The target was a DUF5133 domain-containing protein from Streptomyces, possibly represented here by a single domain. Its binding site was almost entirely helical, a surface of alanines and leucines interspersed with charged side chains.

Target sequence: MITPHTQVLRVLLARYAEACARLLEHDTAASRGFLRDTAHTLCVVTGTCGIKDALATADRLLATVATEQSDAAVRPDGASRDQAGQTLAV

The binder was a nanobody that began as: QVQLVESGGGLVQPGGSLRLSCVDSRSILSDYIMNWYRQAPGKERELVAALIIAGVTYYADSVKGRFTISRDNAKNTVYLQMRDLKPEDTAVYYCNLIDKYSVKPLPWGQGTQVTVSS

Structure prediction before any mutation:
Amino acid sequence: MITPHTQVLRVLLARYAEACARLLEHDTAASRGFLRDTAHTLCVVTGTCGIKDALATADRLLATVATEQSDAAVRPDGASRDQAGQTLAV
Amino acid sequence: QVQLVESGGGLVQPGGSLRLSCVDSRSILSDYIMNWYRQAPGKERELVAALIIAGVTYYADSVKGRFTISRDNAKNTVYLQMRDLKPEDTAVYYCNLIDKYSVKPLPWGQGTQVTVSS
Repeated sequence: MITPHTQVLRVLLARYAEACARLLEHDTAASRGFLRDTAHTLCVVTGTCGIKDALATADRLLATVATEQSDAAVRPDGASRDQAGQTLAV
Repeated sequence: QVQLVESGGGLVQPGGSLRLSCVDSRSILSDYIMNWYRQAPGKERELVAALIIAGVTYYADSVKGRFTISRDNAKNTVYLQMRDLKPEDTAVYYCNLIDKYSVKPLPWGQGTQVTVSS
């Protein structure tokens, strides 16, 4: 239940990144349509009215999930991560 | 002005590995979508990988499973780790950063040449 919502956000964010990057690659009616549609879907899923608020909301939601996933091991048992370990594989 | 510098290219045998780096002197990588593109001789520049936030990435089908995009915010560096390189990966590789709100890219850098000799 929570996992499908989080995974939907991750998929939509990845599509938005692709849409922006493809627009830089080829600026066409098709690539602009792809960007517009992806941005609109992000707004709908996040309950926001614009892409800036949609991205901020998505980032906040995903940061909350990451915090919850690490709460049980807040104190590392002999290991610590620097900023280079902040990147997730998902 | 913001200046992107690609590095890490070179000559490698098929099956080999390289890690490309892209350095931006500013500390605002979180406002950007980070991207790698490549351009082989006589072909159009094509998108290879994109990263918007930690763990949320896009890869072209031709490199999926072999290439990994990542970032080190402390060093303002974006990486492209390339494994299992093939002759068709031979190209000049470019990074670019796109302001994710306005969708405005930075100017292209000079790129870094990757050559996979068969």

All structures and binding effects described here were computed and would need experiments to confirm them. Residues are numbered sequentially along each chain, without an antibody scheme. Each step mutated the template, meaning the best nanobody so far.

## Step 1: Positions 33 and 55

Ile33 to Leu was paired with Gly55 to Ser. Ile33, in CDR1, had rested against target Tyr16, Ala17 and Cys20, while Gly55, in CDR2, had no lasting partner. The predicted outcome, relative to the template, was a loss. The variant could not be placed reliably on the target, so the cause remained unclear.

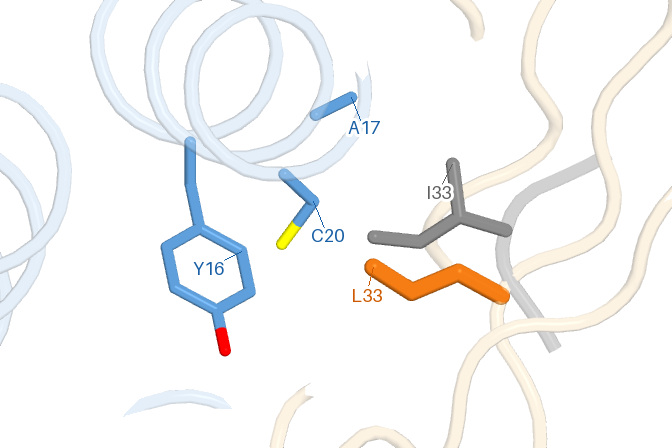
Ile33 to Leu beside target Tyr16, Ala17 and Cys20, with the old side chain gray, the new one orange and target residues blue. These views use one predicted model apiece and draw its polar contacts as dashes; the text counts only contacts that most of the models share.

## Step 2: Positions 30 and 101

Next came Ser30 to Arg in CDR1 and Tyr101 to Val in CDR3. Ser30 had made no persistent contact, and Tyr101 had lain against target Lys52 and Leu55. The pair helped predicted binding and was carried forward.

Arg30 found no partner, and Val101 kept only target Lys52. The nanobody shifted, however, bringing its Ile53 onto target Leu55 and its Ala54 onto target Leu62. The smaller valine may have allowed this reseating, although neither mutation was tested alone.

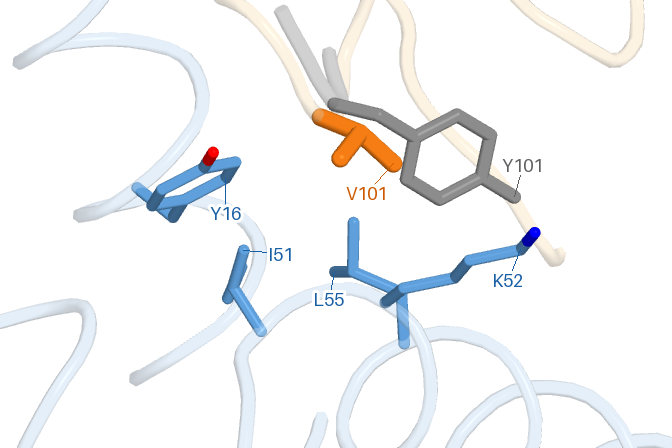
Tyr101 to Val with target Tyr16, Ile51, Lys52 and Leu55.

## Step 3: Position 100

Lys100 to Arg altered a CDR3 residue that touched target Leu55 and hydrogen-bonded through its backbone to target Tyr16. The nanobody was now predicted to bind more readily and became the template. Arg100 preserved both interactions and added a salt bridge to target Asp59. Its long reach and broad guanidinium group probably suited that carboxylate, outweighing the packing lost by the binder's Ile53.

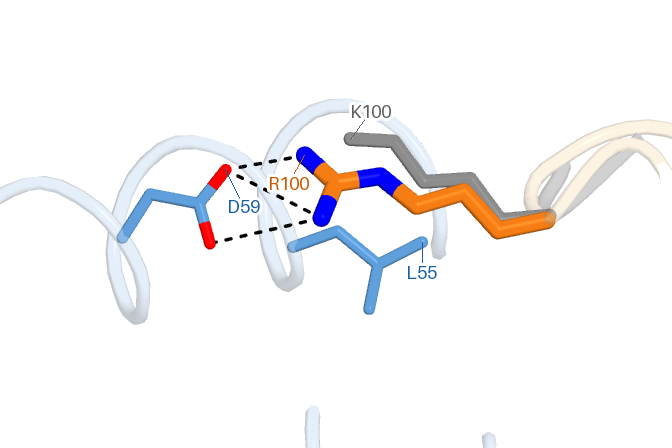
Lys100 to Arg with target Leu55 and Asp59.

## Step 4: Position 57

Thr57 to Ala shortened a CDR2 residue that only grazed target Ala14. Modelled binding surpassed that of the template, and the mutation was kept. Ala57 grazed the same residue, so the contacts did not explain the gain.

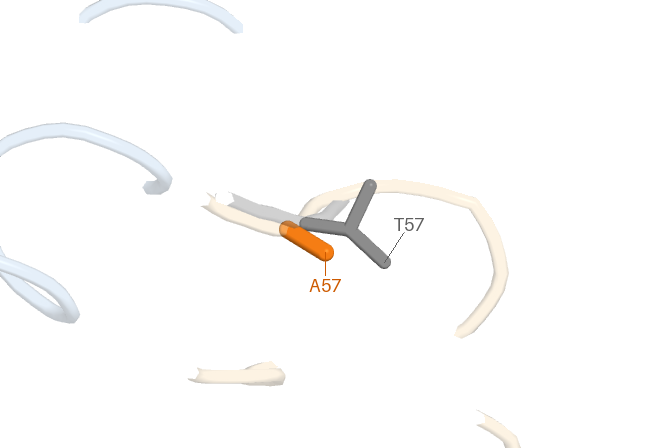
Thr57 to Ala, with no target residue near enough to draw.

## Step 5: Positions 56 and 105

Val56 to Asp accompanied Pro105 to Ala. Val56, in CDR2, had covered target Arg10, Leu13 and Ala14, and Pro105, in CDR3, had sat against target Leu24. After these mutations, the binder showed a large loss in computed affinity.

Asp56 formed a salt bridge with target Arg10 but gave up its other neighbours, and Ala105 scarcely reached target Leu24. The binder moved, and its framework Tyr37 lost a hydrogen bond to the backbone of target Ala21 and contact with Leu24. The new charge pair apparently could not compensate.

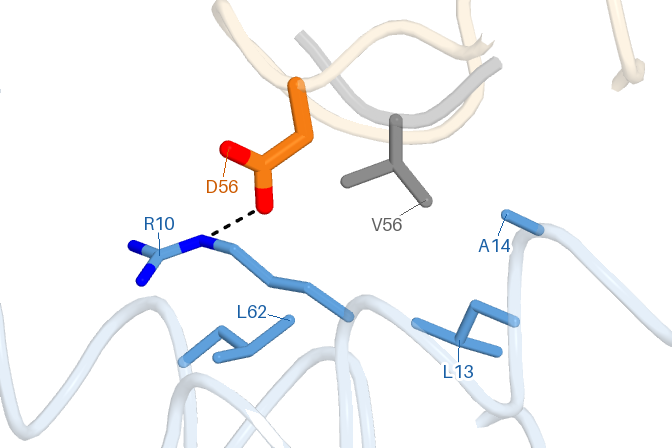
Val56 to Asp with target Arg10, Leu13, Ala14 and Leu62.

## Step 6: Positions 35 and 58

Asn35 to Arg was combined with Tyr58 to His. Asn35, in CDR1, had brushed target Ala21, while Tyr58, in CDR2, had leaned on target Glu18 and hydrogen-bonded to Arg22. Against the template, the predicted result was a large loss.

Arg35 met target Ala21 and formed a salt bridge with Glu25, but His58 held no stable contact. In the shifted pose, the binder's Tyr37 left target Ala21. Crowding by arginine and the shorter reach of histidine were both plausible causes.

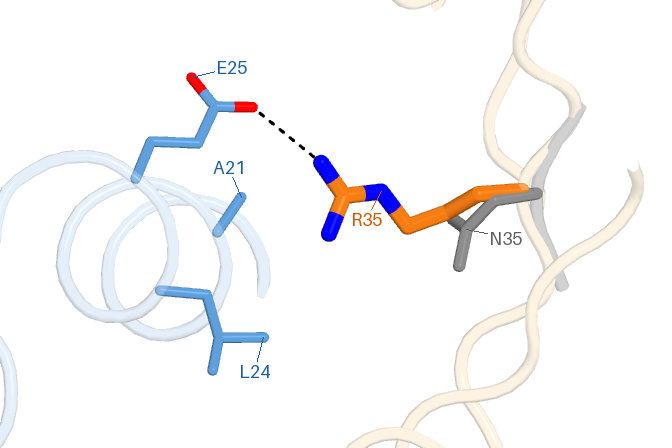
Asn35 to Arg with target Ala21, Leu24 and Glu25, the old binder overlaid on the new pose.

## Step 7: Positions 101 and 105

This step concerned Val101 to Pro and Pro105 to Phe, at CDR3 positions touching target Lys52 and Leu24, respectively. Together they hurt predicted binding severely. No dependable pose emerged, leaving no contacts to interpret. Because proline restricts the backbone, adding one and removing another may have distorted the loop.

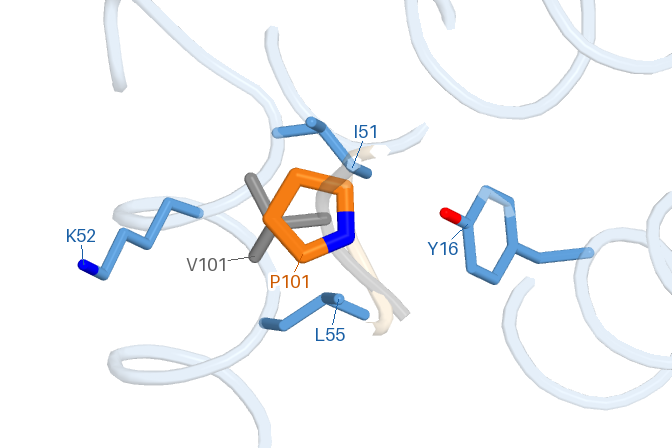
Val101 to Pro with target Tyr16, Ile51, Lys52 and Leu55.

## Step 8: Position 105

Pro105 to Asp replaced the ring lying against target Leu24. The nanobody was now expected to bind less readily. Asp105 still touched that leucine, but a carboxylate is costly to desolvate beside a hydrocarbon side chain. This mismatch, or the loss of proline's rigidity, probably accounted for the decline.

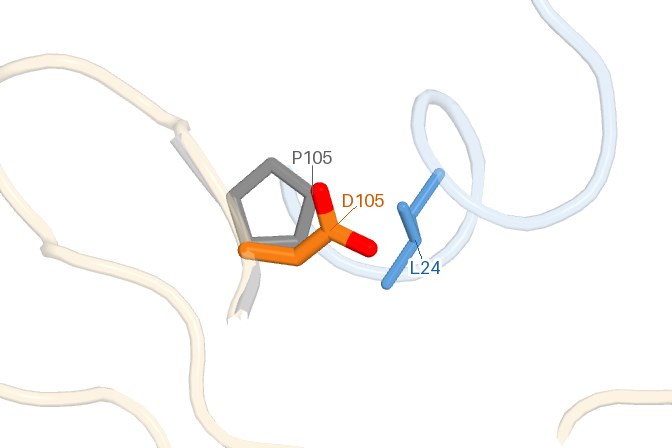
Pro105 to Asp beside target Leu24.

## Step 9: Positions 100 and 105

Arg100 to Phe was joined by Pro105 to Ala. The arginine had engaged target Tyr16, Leu55 and Asp59, and the proline target Leu24. Computed binding trailed far behind that of the template.

Phe100 retained the backbone hydrogen bond and the contact with target Leu55, but could form no salt bridge. Ala105 still met target Leu24. Although the binder's Ile52 and Ile53 gained packing, this apparently did not make up for the missing charge, the missing proline, or both.

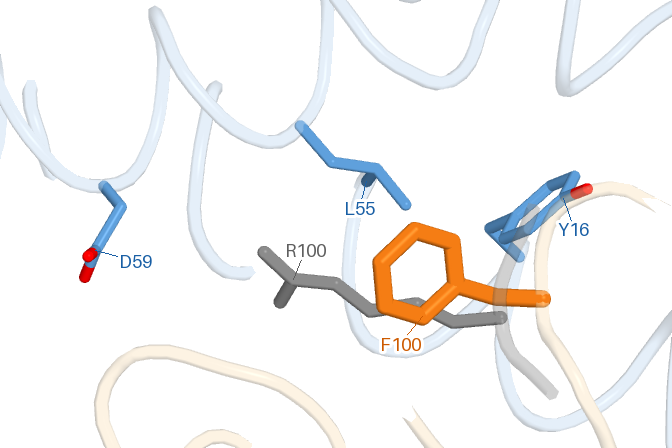
Arg100 to Phe with target Tyr16, Leu55 and Asp59.

## Step 10: Positions 57 and 58

Ala57 to Lys and Tyr58 to Leu changed neighbours in CDR2. The alanine had skimmed target Ala14, and the tyrosine had held target Glu18 and Arg22. Afterwards, predicted affinity fell sharply.

Lys57 had no regular partner. Leu58 reached target Glu18 but could not hydrogen-bond to Arg22, and the binder shifted, separating its Tyr37 from target Ala21. Losing a polar anchor at position 58 may have unsettled the wider interface.

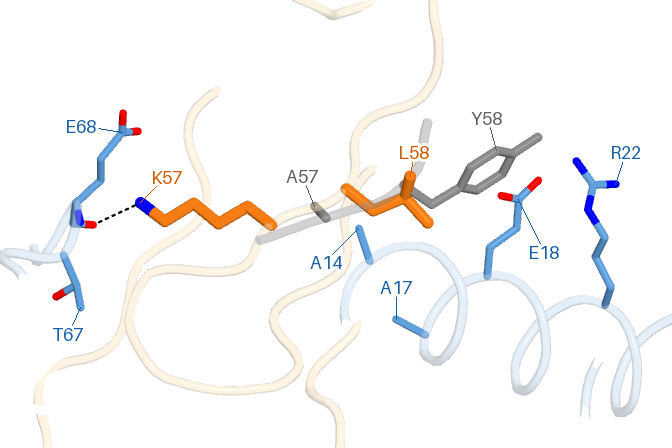
Tyr58 to Leu and Ala57 to Lys, with target residues including Ala14, Glu18 and Arg22.

## Step 11: Position 96

Asn96 to Gly removed a CDR3 side chain that abutted target Leu24. Compared with the template, the computed outcome was a loss. Gly96 hardly touched the leucine, suggesting that asparagine, though polar, had supplied useful packing.

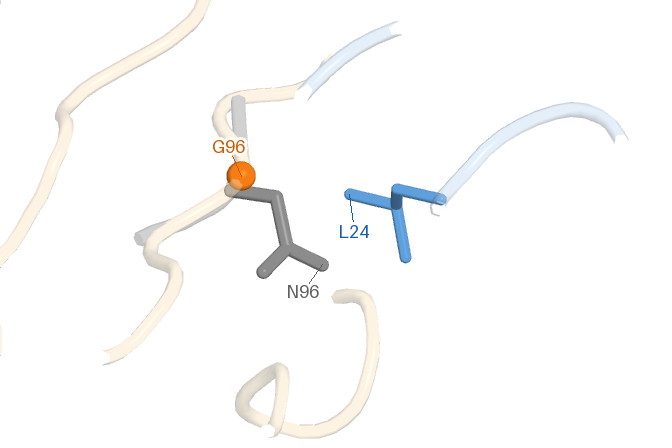
Asn96 to Gly beside target Leu24.

## Step 12: Positions 54 and 56

The next pair was Ala54 to Gly and Val56 to Asp, both in CDR2. Ala54 had lightly touched target Arg10, while Val56 had covered target Arg10, Leu13 and Ala14. The mutations helped predicted binding, and both entered the template.

Gly54 brushed target Arg10, Leu13 and Leu62. Asp56 lay against Arg10, and their backbones shared a hydrogen bond. Glycine's flexibility may have permitted that geometry. The same aspartate had appeared in the large loss of step 5, so the accompanying mutation evidently mattered.

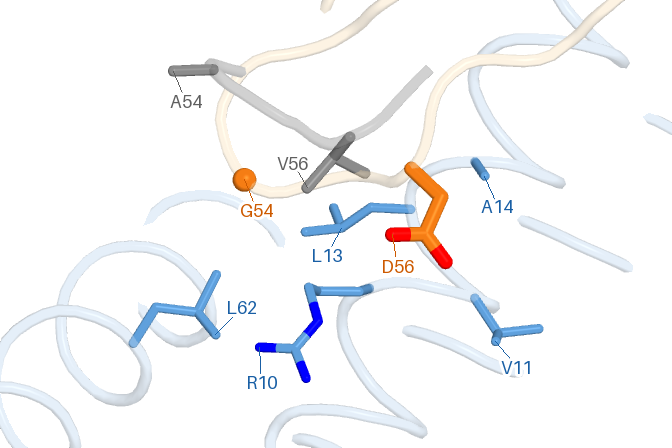
Val56 to Asp and Ala54 to Gly with target Arg10, Val11, Leu13, Ala14 and Leu62.

## Step 13: Position 96

Asn96 to Tyr enlarged the CDR3 residue next to target Leu24. The nanobody was now predicted to bind much less readily. Tyr96 made only glancing contact there, the pose changed, and the binder's Tyr37 lost its hold on target Ala21 and Leu24. Together with the glycine result, this suggested a space fitted to a modest side chain.

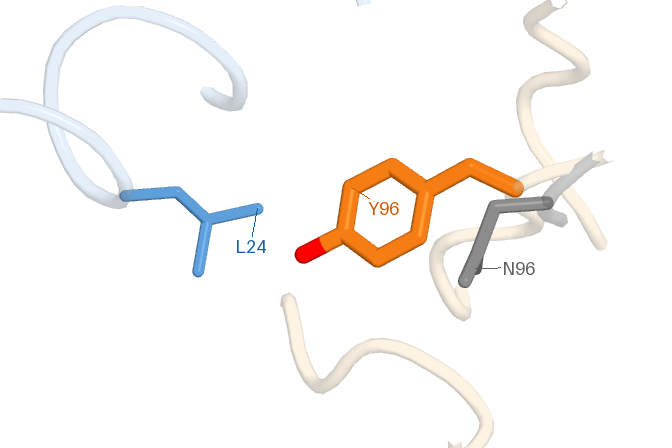
Asn96 to Tyr beside target Leu24, the old binder overlaid on the new pose.

## Step 14: Positions 50 and 100

Ala50 to Trp came with Arg100 to Phe. Ala50, in CDR2, had just reached target Ala17 and Ala21, and Arg100 had engaged target Tyr16, Leu55 and Asp59. Modelled binding fell far short of the template's. Without a trustworthy pose, the cause was uncertain: tryptophan may have crowded the helix, while phenylalanine again removed the charge at position 100.

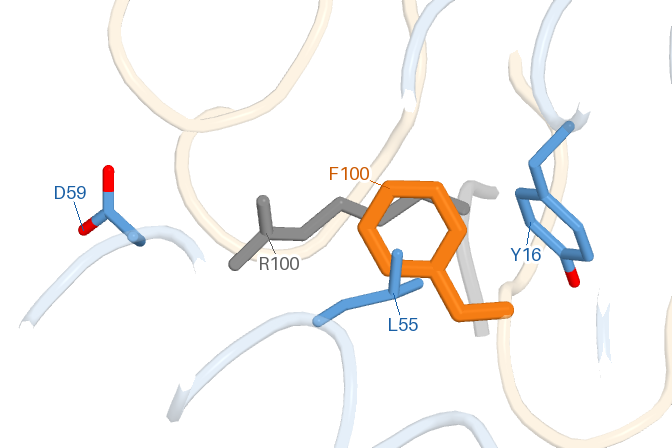
Arg100 to Phe with target Tyr16, Leu55 and Asp59.

## Step 15: Position 58

Tyr58 to Arg replaced the partner of target Glu18 and Arg22. After this mutation, predicted affinity was roughly level with that of the template, which was retained.

Arg58 touched target Ala14 and formed a salt bridge with Glu18. It also lacked the hydrogen bond to target Arg22 and approached the like charge of target Arg15, while some CDR2 packing disappeared. These effects probably cancelled.

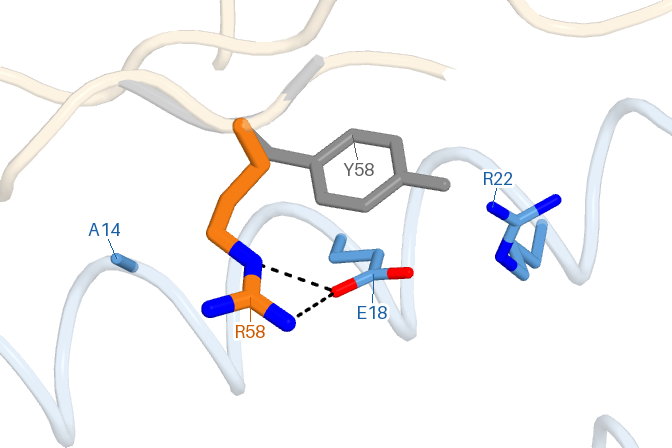
Tyr58 to Arg with target Ala14, Glu18 and Arg22.

## Step 16: Positions 54 and 100

Gly54 to Tyr was paired with Arg100 to Leu. The glycine had skimmed target Arg10, Leu13 and Leu62, and the arginine had held target Tyr16, Leu55 and Asp59. The predicted outcome against the template was a loss.

Tyr54 settled against target Asp59, Leu62 and Ala63, but Leu100 kept only the backbone hydrogen bond. The added aromatic packing seemingly could not replace the arginine's interactions.

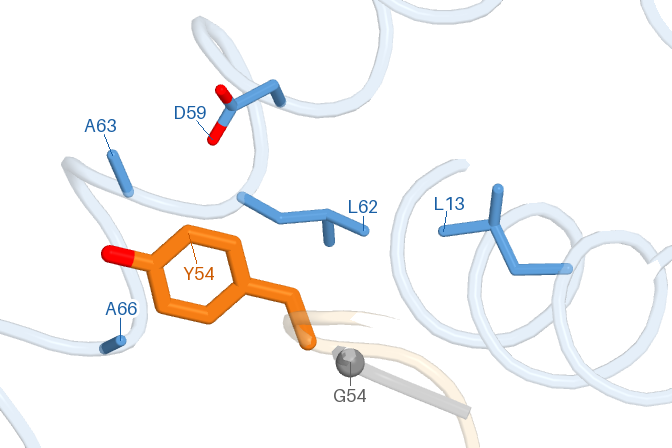
Gly54 to Tyr with target Leu13, Asp59, Leu62, Ala63 and Ala66.

## The resulting design

The best design arose in step 12 and was predicted to bind far better than the starting nanobody. It carried Ser30 to Arg, Ala54 to Gly, Val56 to Asp, Thr57 to Ala, Lys100 to Arg and Tyr101 to Val.

Final sequence: QVQLVESGGGLVQPGGSLRLSCVDSRSILRDYIMNWYRQAPGKERELVAALIIGGDAYYADSVKGRFTISRDNAKNTVYLQMRDLKPEDTAVYYCNLIDRVSVKPLPWGQGTQVTVSS

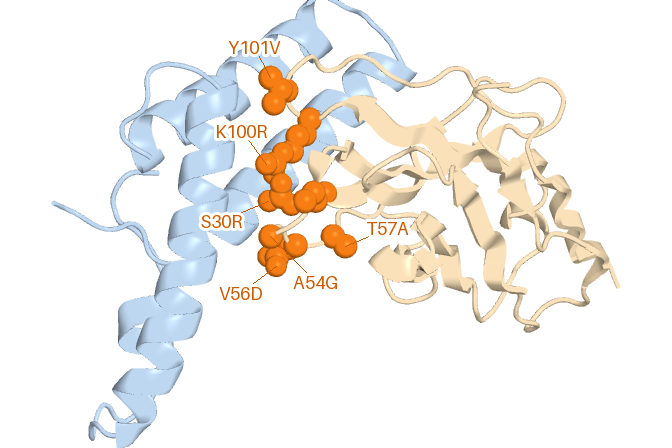
The final complex, with the target pale blue, the binder pale orange and side chains that differ from the start as orange spheres.

## What the target wanted

The predictions favored close, largely nonpolar packing along the target helix from Leu13 to Leu24, supplied by the binder's Ile33, Ile52, Ile98 and Val103 and its framework Tyr37, Leu47 and Trp108. Target Leu24 was best served by a modest side chain at binder position 96 and by proline at 105.

Around this core, they favored well-placed polar groups: arginine at 100 facing target Asp59, tyrosine or arginine at 58 beside target Glu18, and Gly54 together with Asp56 near target Arg10. Alanine at 57 was also preferred, as was Val101 in company with Arg30.

They disfavored aspartate at 105, either glycine or tyrosine at 96, and every combination that removed Arg100 or added bulk at 35 or 50. Each shift that broke the hydrogen bond between the binder's Tyr37 and target Ala21 accompanied a large predicted loss, even when a new salt bridge formed.